Designing a minibinder against a bacterial prophage protein

The target is a bacterial prophage protein, or possibly one domain of it: MKDEIRHEKPVEVNIQLTHREAQALAQLVKRLGFSDCRGLATSDIEAYLMMDGINQIMKALAEEGYAPR

The starting minibinder is: SLTREEKKKEIVDKFEELYKAQKEYLDKVDKLKDSGEISNKELVEMYDKNIALVSAQASVLVKKIEKLEEEEKKES

Modelled complex:
Amino acid sequence: MKDEIRHEKPVEVNIQLTHREAQALAQLVKRLGFSDCRGLATSDIEAYLMMDGINQIMKALAEEGYAPR
Amino acid sequence: SLTREEKKKEIVDKFEELYKAQKEYLDKVDKLKDSGEISNKELVEMYDKNIALVSAQASVLVKKIEKLEEEEKKES
């Protein structure tokens, strides 16, 4: 695993979702692509950061058993 | 020669390809879970490994974008 030269302090976020919200959000983060994020972002780097965050959310939901199609 | 905008477009296309390949892979992993061929624990492990791989590949593309943006600032 390659080390990143960027050493930002991580932000921990704790949230509560209903079952239905978790299912819907898991579907959303699975479907979002780079072009979707780029359309909302002000720069290419911001779009990448959005994708990075989306992947972390996708992983967290999968850990709770929410990895829908 | 390519303009700075054309170089950025090539990098953006590679981001698109990377994340599209991720979606296709994870969709297959989901199907293995739905069919009972893997457990939820195995699905999470496969997700984690894929996300780490995608992050590493994306970081190379980010460095290229950062270089182009740095050059743009020096010209302005």

All structures and binding changes here are computational predictions, with no experimental confirmation.

The starting design is the baseline, and the first candidate mutates its isoleucine 51 to tyrosine. This is predicted to impair binding severely. On the binder's second helix, Ile51 nestles against target Asn55, Met58 and Lys59. With tyrosine there, no reliable complex emerges, perhaps because the larger ring fits this helical surface poorly.

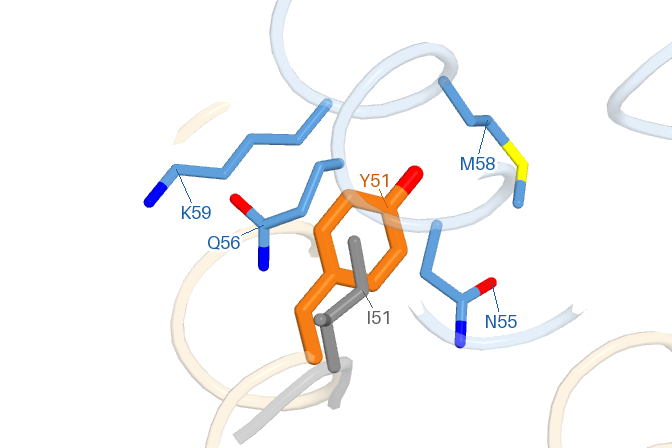
Isoleucine 51 to tyrosine, with the old side chain gray, the new one orange, and target Asn55, Gln56, Met58 and Lys59 blue. Dashes in these pictures mark polar contacts in a single prediction; the text counts only contacts that most of the models share.

The next candidate combines aspartate 30 to glutamate, leucine 43 to phenylalanine, aspartate 48 to glycine and glutamate 69 to arginine. It is predicted to bind worse. In the baseline, Asp30 and Asp48 form salt bridges with target Lys30 and Lys59 respectively, while Leu43 meets target Ala67. Glycine removes a charge and may loosen the helix, but the new arrangement is too uncertain to assign blame.

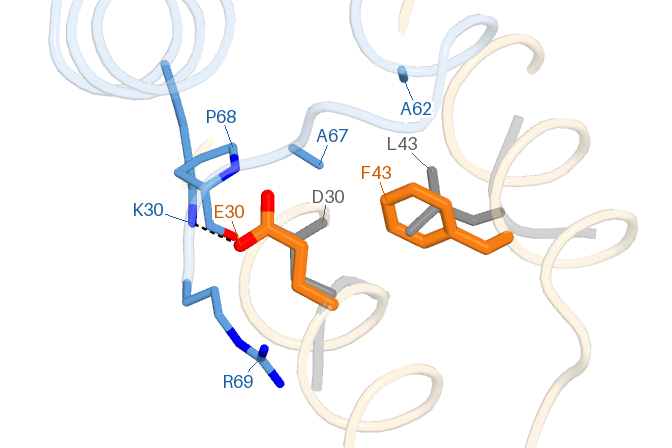
Aspartate 30 to glutamate and leucine 43 to phenylalanine, with target Lys30, Ala62 and Ala67.

With aspartate 27 to glutamine, serine 59 to arginine, valine 62 to leucine and isoleucine 65 to valine, the modelled interface deteriorates. Binder Leu62 keeps target Tyr48 and reaches Ile45, but the shorter Val65 loses target Ile45 and only grazes Asp44. Binder Glu16 also loses its hydrogen bond to the target's Ser35 backbone, and Leu43 leaves target Ala67. These losses may outweigh the gain.

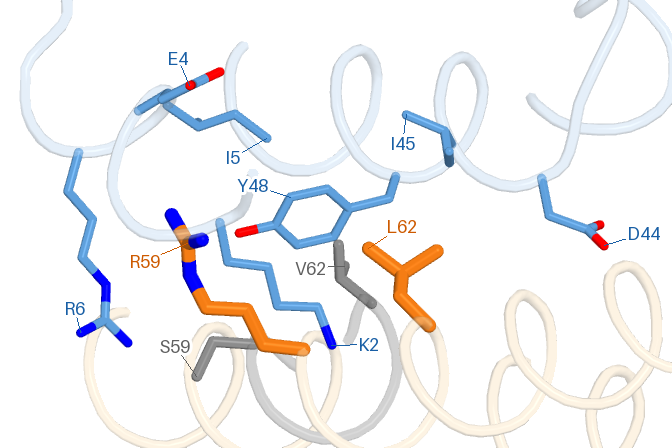
Valine 62 to leucine and serine 59 to arginine, with target Lys2, Ile45 and Tyr48.

Mutating glutamate 16 to aspartate, tyrosine 19 to phenylalanine, leucine 43 to methionine and alanine 58 to histidine is predicted to be very damaging. The baseline's Glu16 and Tyr19 both lie against target Phe34, and its Ala58 against target Tyr48. Histidine might crowd that ring, though the candidate cannot be placed reliably enough to tell.

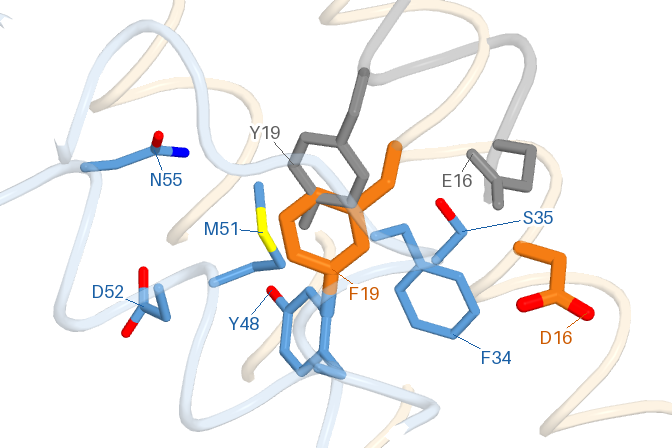
Tyrosine 19 to phenylalanine and glutamate 16 to aspartate, with target Phe34, Ser35 and Met51.

Lysine 23 to isoleucine, paired with aspartate 34 to glutamine, is predicted to be tolerated, with no clear gain. Like the lysine, binder Ile23 only skims the target from Lys30 to Gly33. Binder Gln34 gains a hydrogen bond to the backbone of target Arg69, while the one to target Ser35 disappears, possibly an even trade. The baseline stays.

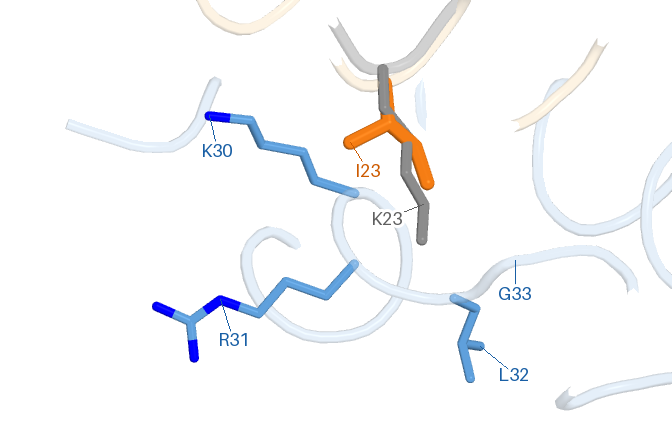
Lysine 23 to isoleucine, with target Lys30, Arg31, Leu32 and Gly33.

Serine 59 to aspartate leaves predicted binding about the same and is not kept. Neither side chain holds a lasting contact with the target. Binder Glu16 lets go of target Ser35, suggesting that this contact matters little.

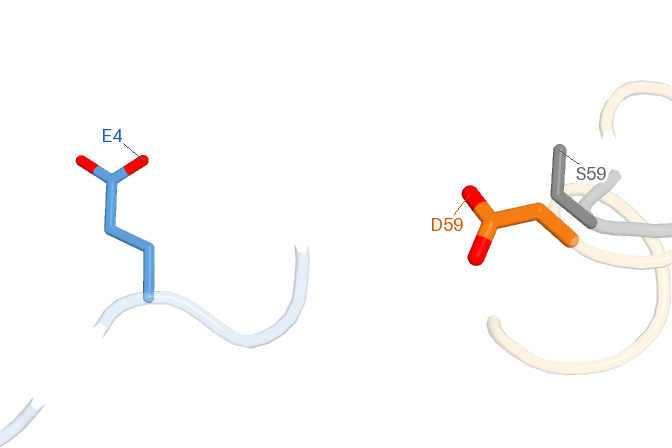
Serine 59 to aspartate, with target Glu4.

A candidate carrying lysine 23 to isoleucine and valine 44 to lysine is far less likely to bind, by the model, and finds no dependable placement. Since Ile23 was tolerated earlier, suspicion falls on Lys44. Binder Val44 rests against target Ala62 and Glu63, where a long, charged side chain may fit badly despite the nearby acid.

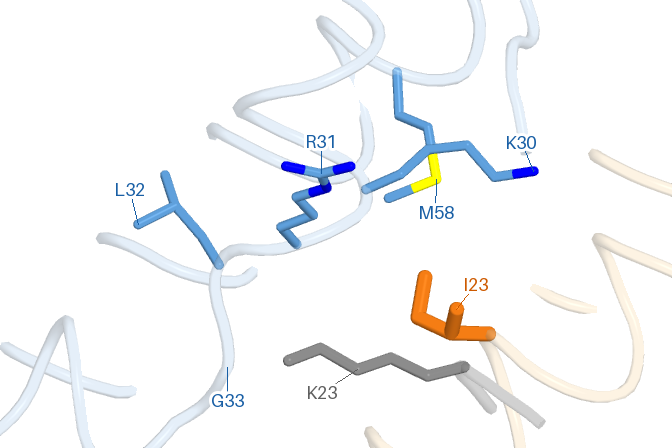
Lysine 23 to isoleucine, with target Lys30 through Gly33 and Met58.

Together, glutamate 16 to aspartate, tyrosine 19 to alanine, leucine 26 to isoleucine and aspartate 30 to glutamate are predicted to impair binding greatly. Binder Tyr19 normally covers target Phe34 and Met51, and Leu26 meets target Met58. Removing the ring and reshaping the leucine plausibly spoils this hydrophobic fit, although the new contacts are unresolved.

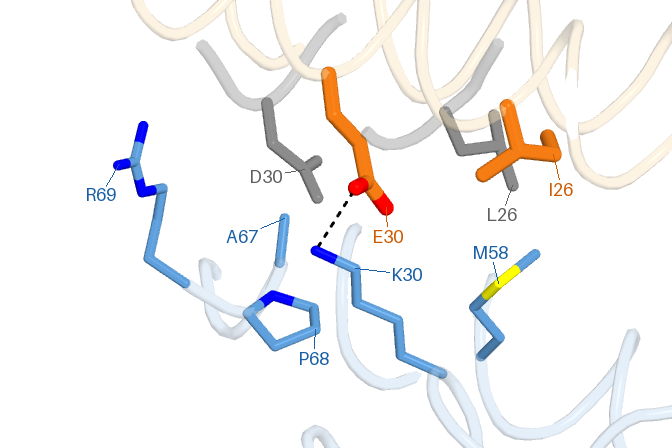
Aspartate 30 to glutamate and leucine 26 to isoleucine, with target Lys30 and Met58.

Next come leucine 26 to arginine, aspartate 30 to asparagine, aspartate 34 to glutamate and alanine 52 to glutamate. Predicted binding is essentially unchanged. Binder Arg26 still contacts target Met58 and adds a hydrogen bond to Asn55. Binder Asn30 exchanges the salt bridge for a hydrogen bond to the target's Pro68 backbone, and Glu34 leans on target Arg69. Losses elsewhere, including binder Ile51's contact with Met58, may cancel the gains, and the baseline stands.

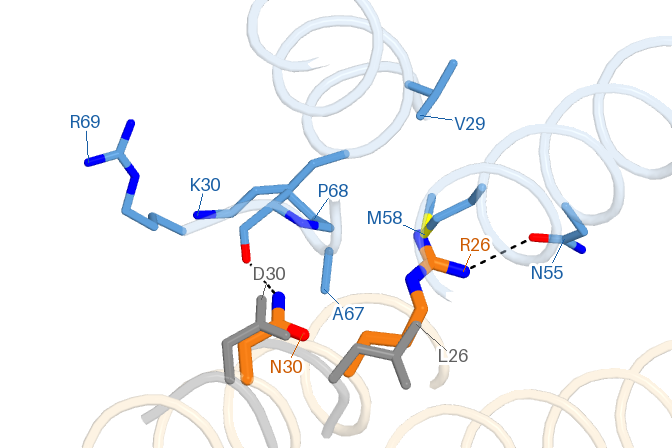
Leucine 26 to arginine and aspartate 30 to asparagine, with target Lys30, Asn55, Met58 and Pro68.

The candidate with aspartate 27 to methionine, leucine 43 to valine, aspartate 48 to glutamine and alanine 58 to valine is predicted to bind worse. Its position on the target is uncertain. Neutral Gln48 cannot form the salt bridge to target Lys59, and Val43 may fall short of target Ala67, but neither effect is isolated.

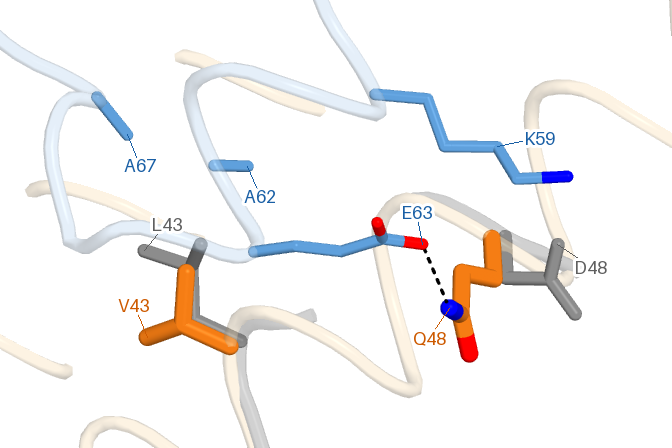
Aspartate 48 to glutamine and leucine 43 to valine, with target Lys59, Ala62, Glu63 and Ala67.

After valine 12 to isoleucine, tyrosine 19 to glutamine, aspartate 30 to threonine and isoleucine 51 to lysine, the modelled interface deteriorates sharply, leaving no trustworthy complex. Binder Tyr19 and Ile51 previously covered target Phe34, Met51 and Met58, and polar replacements probably suit those greasy partners poorly.

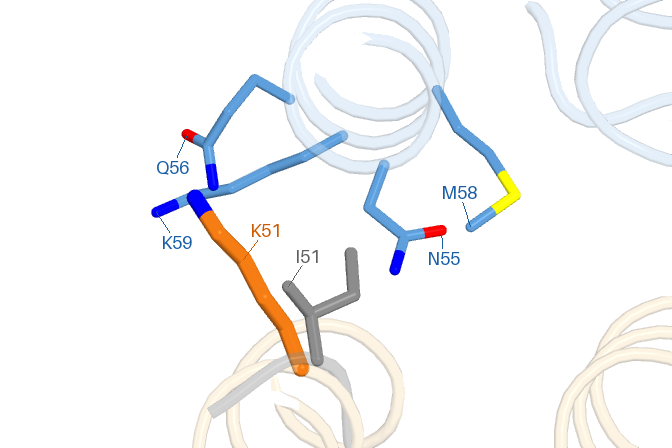
Isoleucine 51 to lysine, laid onto the baseline's pose, with target Asn55, Gln56, Met58 and Lys59.

Combining lysine 8 to arginine, glutamine 22 to threonine, aspartate 30 to glutamate and leucine 43 to valine is predicted to be highly damaging. The mutations alter the binder's reach toward target Asn55, Lys30 and Ala67. Without a reliable new structure, the contacts do not explain so large a drop.

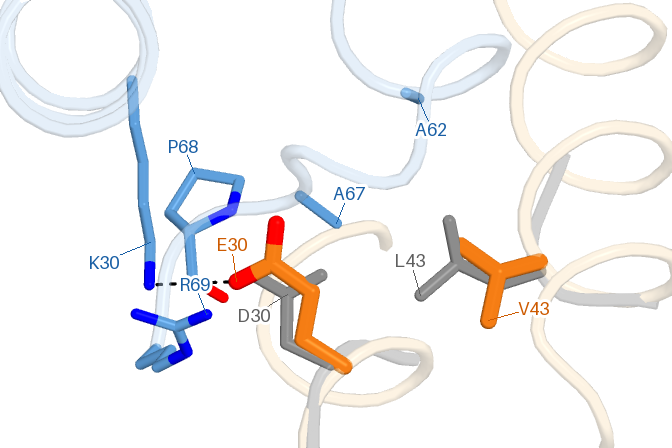
Aspartate 30 to glutamate and leucine 43 to valine, with target Lys30, Ala62 and Ala67.

Another candidate brings arginine 4 to isoleucine, lysine 23 to glutamine, leucine 43 to tryptophan and glutamate 75 to leucine. It is predicted to bind better. Where lysine merely brushed the target, binder Gln23 hydrogen-bonds to the backbone of target Lys30, Arg31 and Leu32, a role suited to an amide that both donates and accepts. Binder Trp43 spreads beyond target Ala67 to Ala62 and Gly65, small residues that leave room for a broad ring.

Binder positions 4 and 75 make no persistent target contact, so Gln23 and Trp43 are the likelier contributors, though neither is tested alone. The gain comes even as binder Val44 loses target Ala62, and Asp48 loses its salt bridge and approaches the like-charged target Glu63. All four mutations enter the baseline.

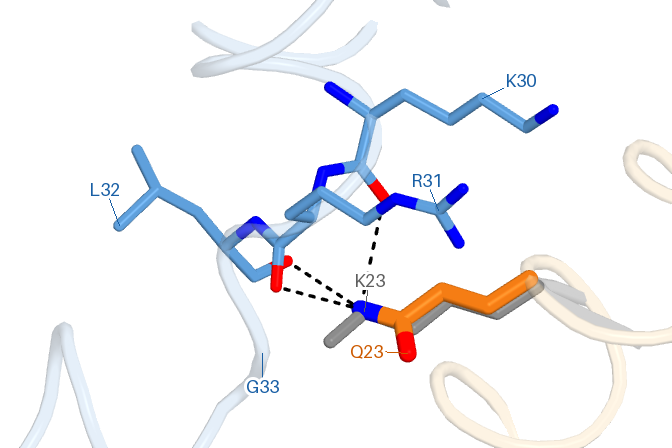
Lysine 23 to glutamine, with target Lys30, Arg31, Leu32 and Gly33.

On this baseline, isoleucine 51 to tyrosine with serine 59 to aspartate is predicted to impair binding. Binder Tyr51 hydrogen-bonds to target Asp52 and Gln56 but gives up Met58. Binder Asp59 remains unengaged and was neutral earlier, which points to the tyrosine: its polar bonds apparently do not repay the lost hydrophobic contact. Neither mutation is kept.

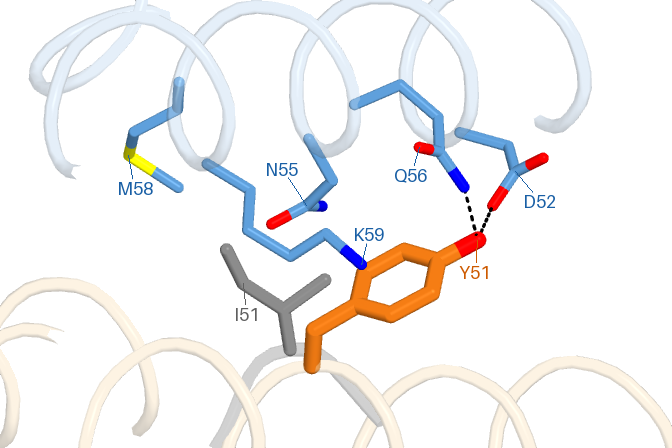
Isoleucine 51 to tyrosine, with target Asp52, Asn55, Gln56, Met58 and Lys59.

With serine 55 to lysine and glutamate 69 to aspartate, the modelled interface improves. Binder Ser55 hardly reached target Asp52, whereas the long, positive Lys55 lies against it and forms a salt bridge. Binder position 69 only grazes target Ile45 either way. The bridge is the more plausible cause, but the mutations are not separated, and both join the baseline.

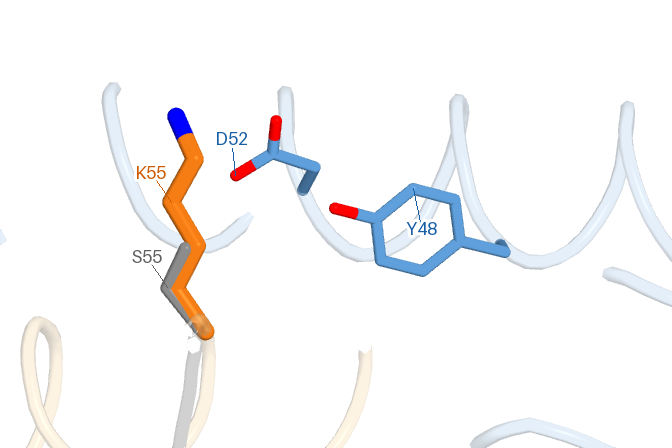
Serine 55 to lysine, with target Tyr48 and Asp52.

Valine 62 to alanine is predicted to be advantageous. Binder Ala62 still touches target Tyr48, and its smaller side chain may let the helix settle more comfortably against the ring, consistent with the poorer candidate that had leucine here. The contacts alone do not explain the gain: binder Trp43 loses target Gly65, and Lys55 sits less snugly on target Asp52 while keeping its salt bridge. The mutation is retained.

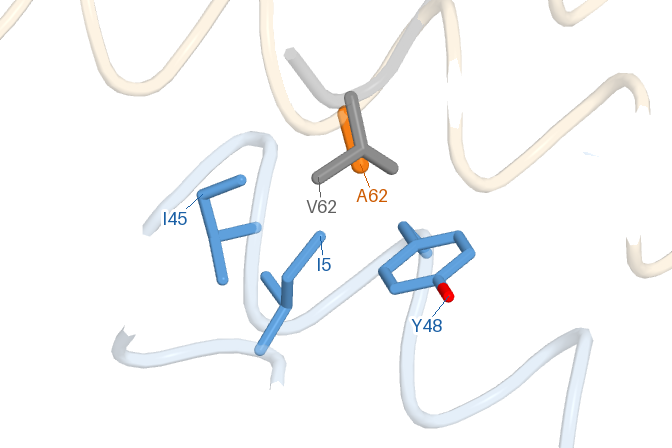
Valine 62 to alanine, with target Ile5, Ile45 and Tyr48.

The best design carries Ile4, Gln23, Trp43, Lys55, Ala62, Asp69 and Leu75, and is predicted to bind far better than the start: SLTIEEKKKEIVDKFEELYKAQQEYLDKVDKLKDSGEISNKEWVEMYDKNIALVKAQASVLAKKIEKLDEEEKKLS

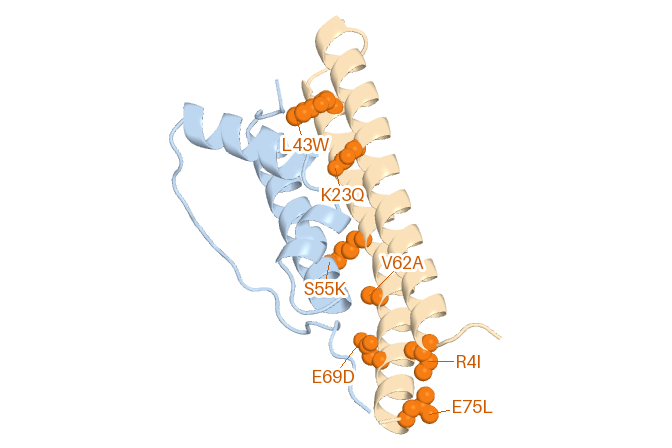
The final complex, with the target pale blue, the binder pale orange and the side chains that differ from the start as orange spheres.

Against this target, the predictions favor a hydrophobic face spanning two binder helices. Aromatic Phe15 and Tyr19 cover the target's Phe34, Tyr48 and Met51, while binder Leu26, Tyr47 and Ile51 gather around target Met58. Small alanines at binder positions 58 and 62 face target Tyr48, and binder Ile65 meets target Asp44 and Ile45.

Around that face, the favored combination is an amide at binder position 23 for the target's Lys30 to Leu32 backbone, a broad aromatic at 43 for target Ala62 and Ala67, and a positive side chain at 55 for target Asp52. Binder Asp27 and Asp30 pair with target Lys30, although one candidate gives up the Asp30 bridge at no net predicted cost.

The clearest thing to avoid is tyrosine at binder position 51. With less certainty, because they come alongside other mutations, the predictions also disfavor lysine at 44 or 51, replacing Tyr19, glutamate at 30, valine at 43, and added bulk at 58 or 62.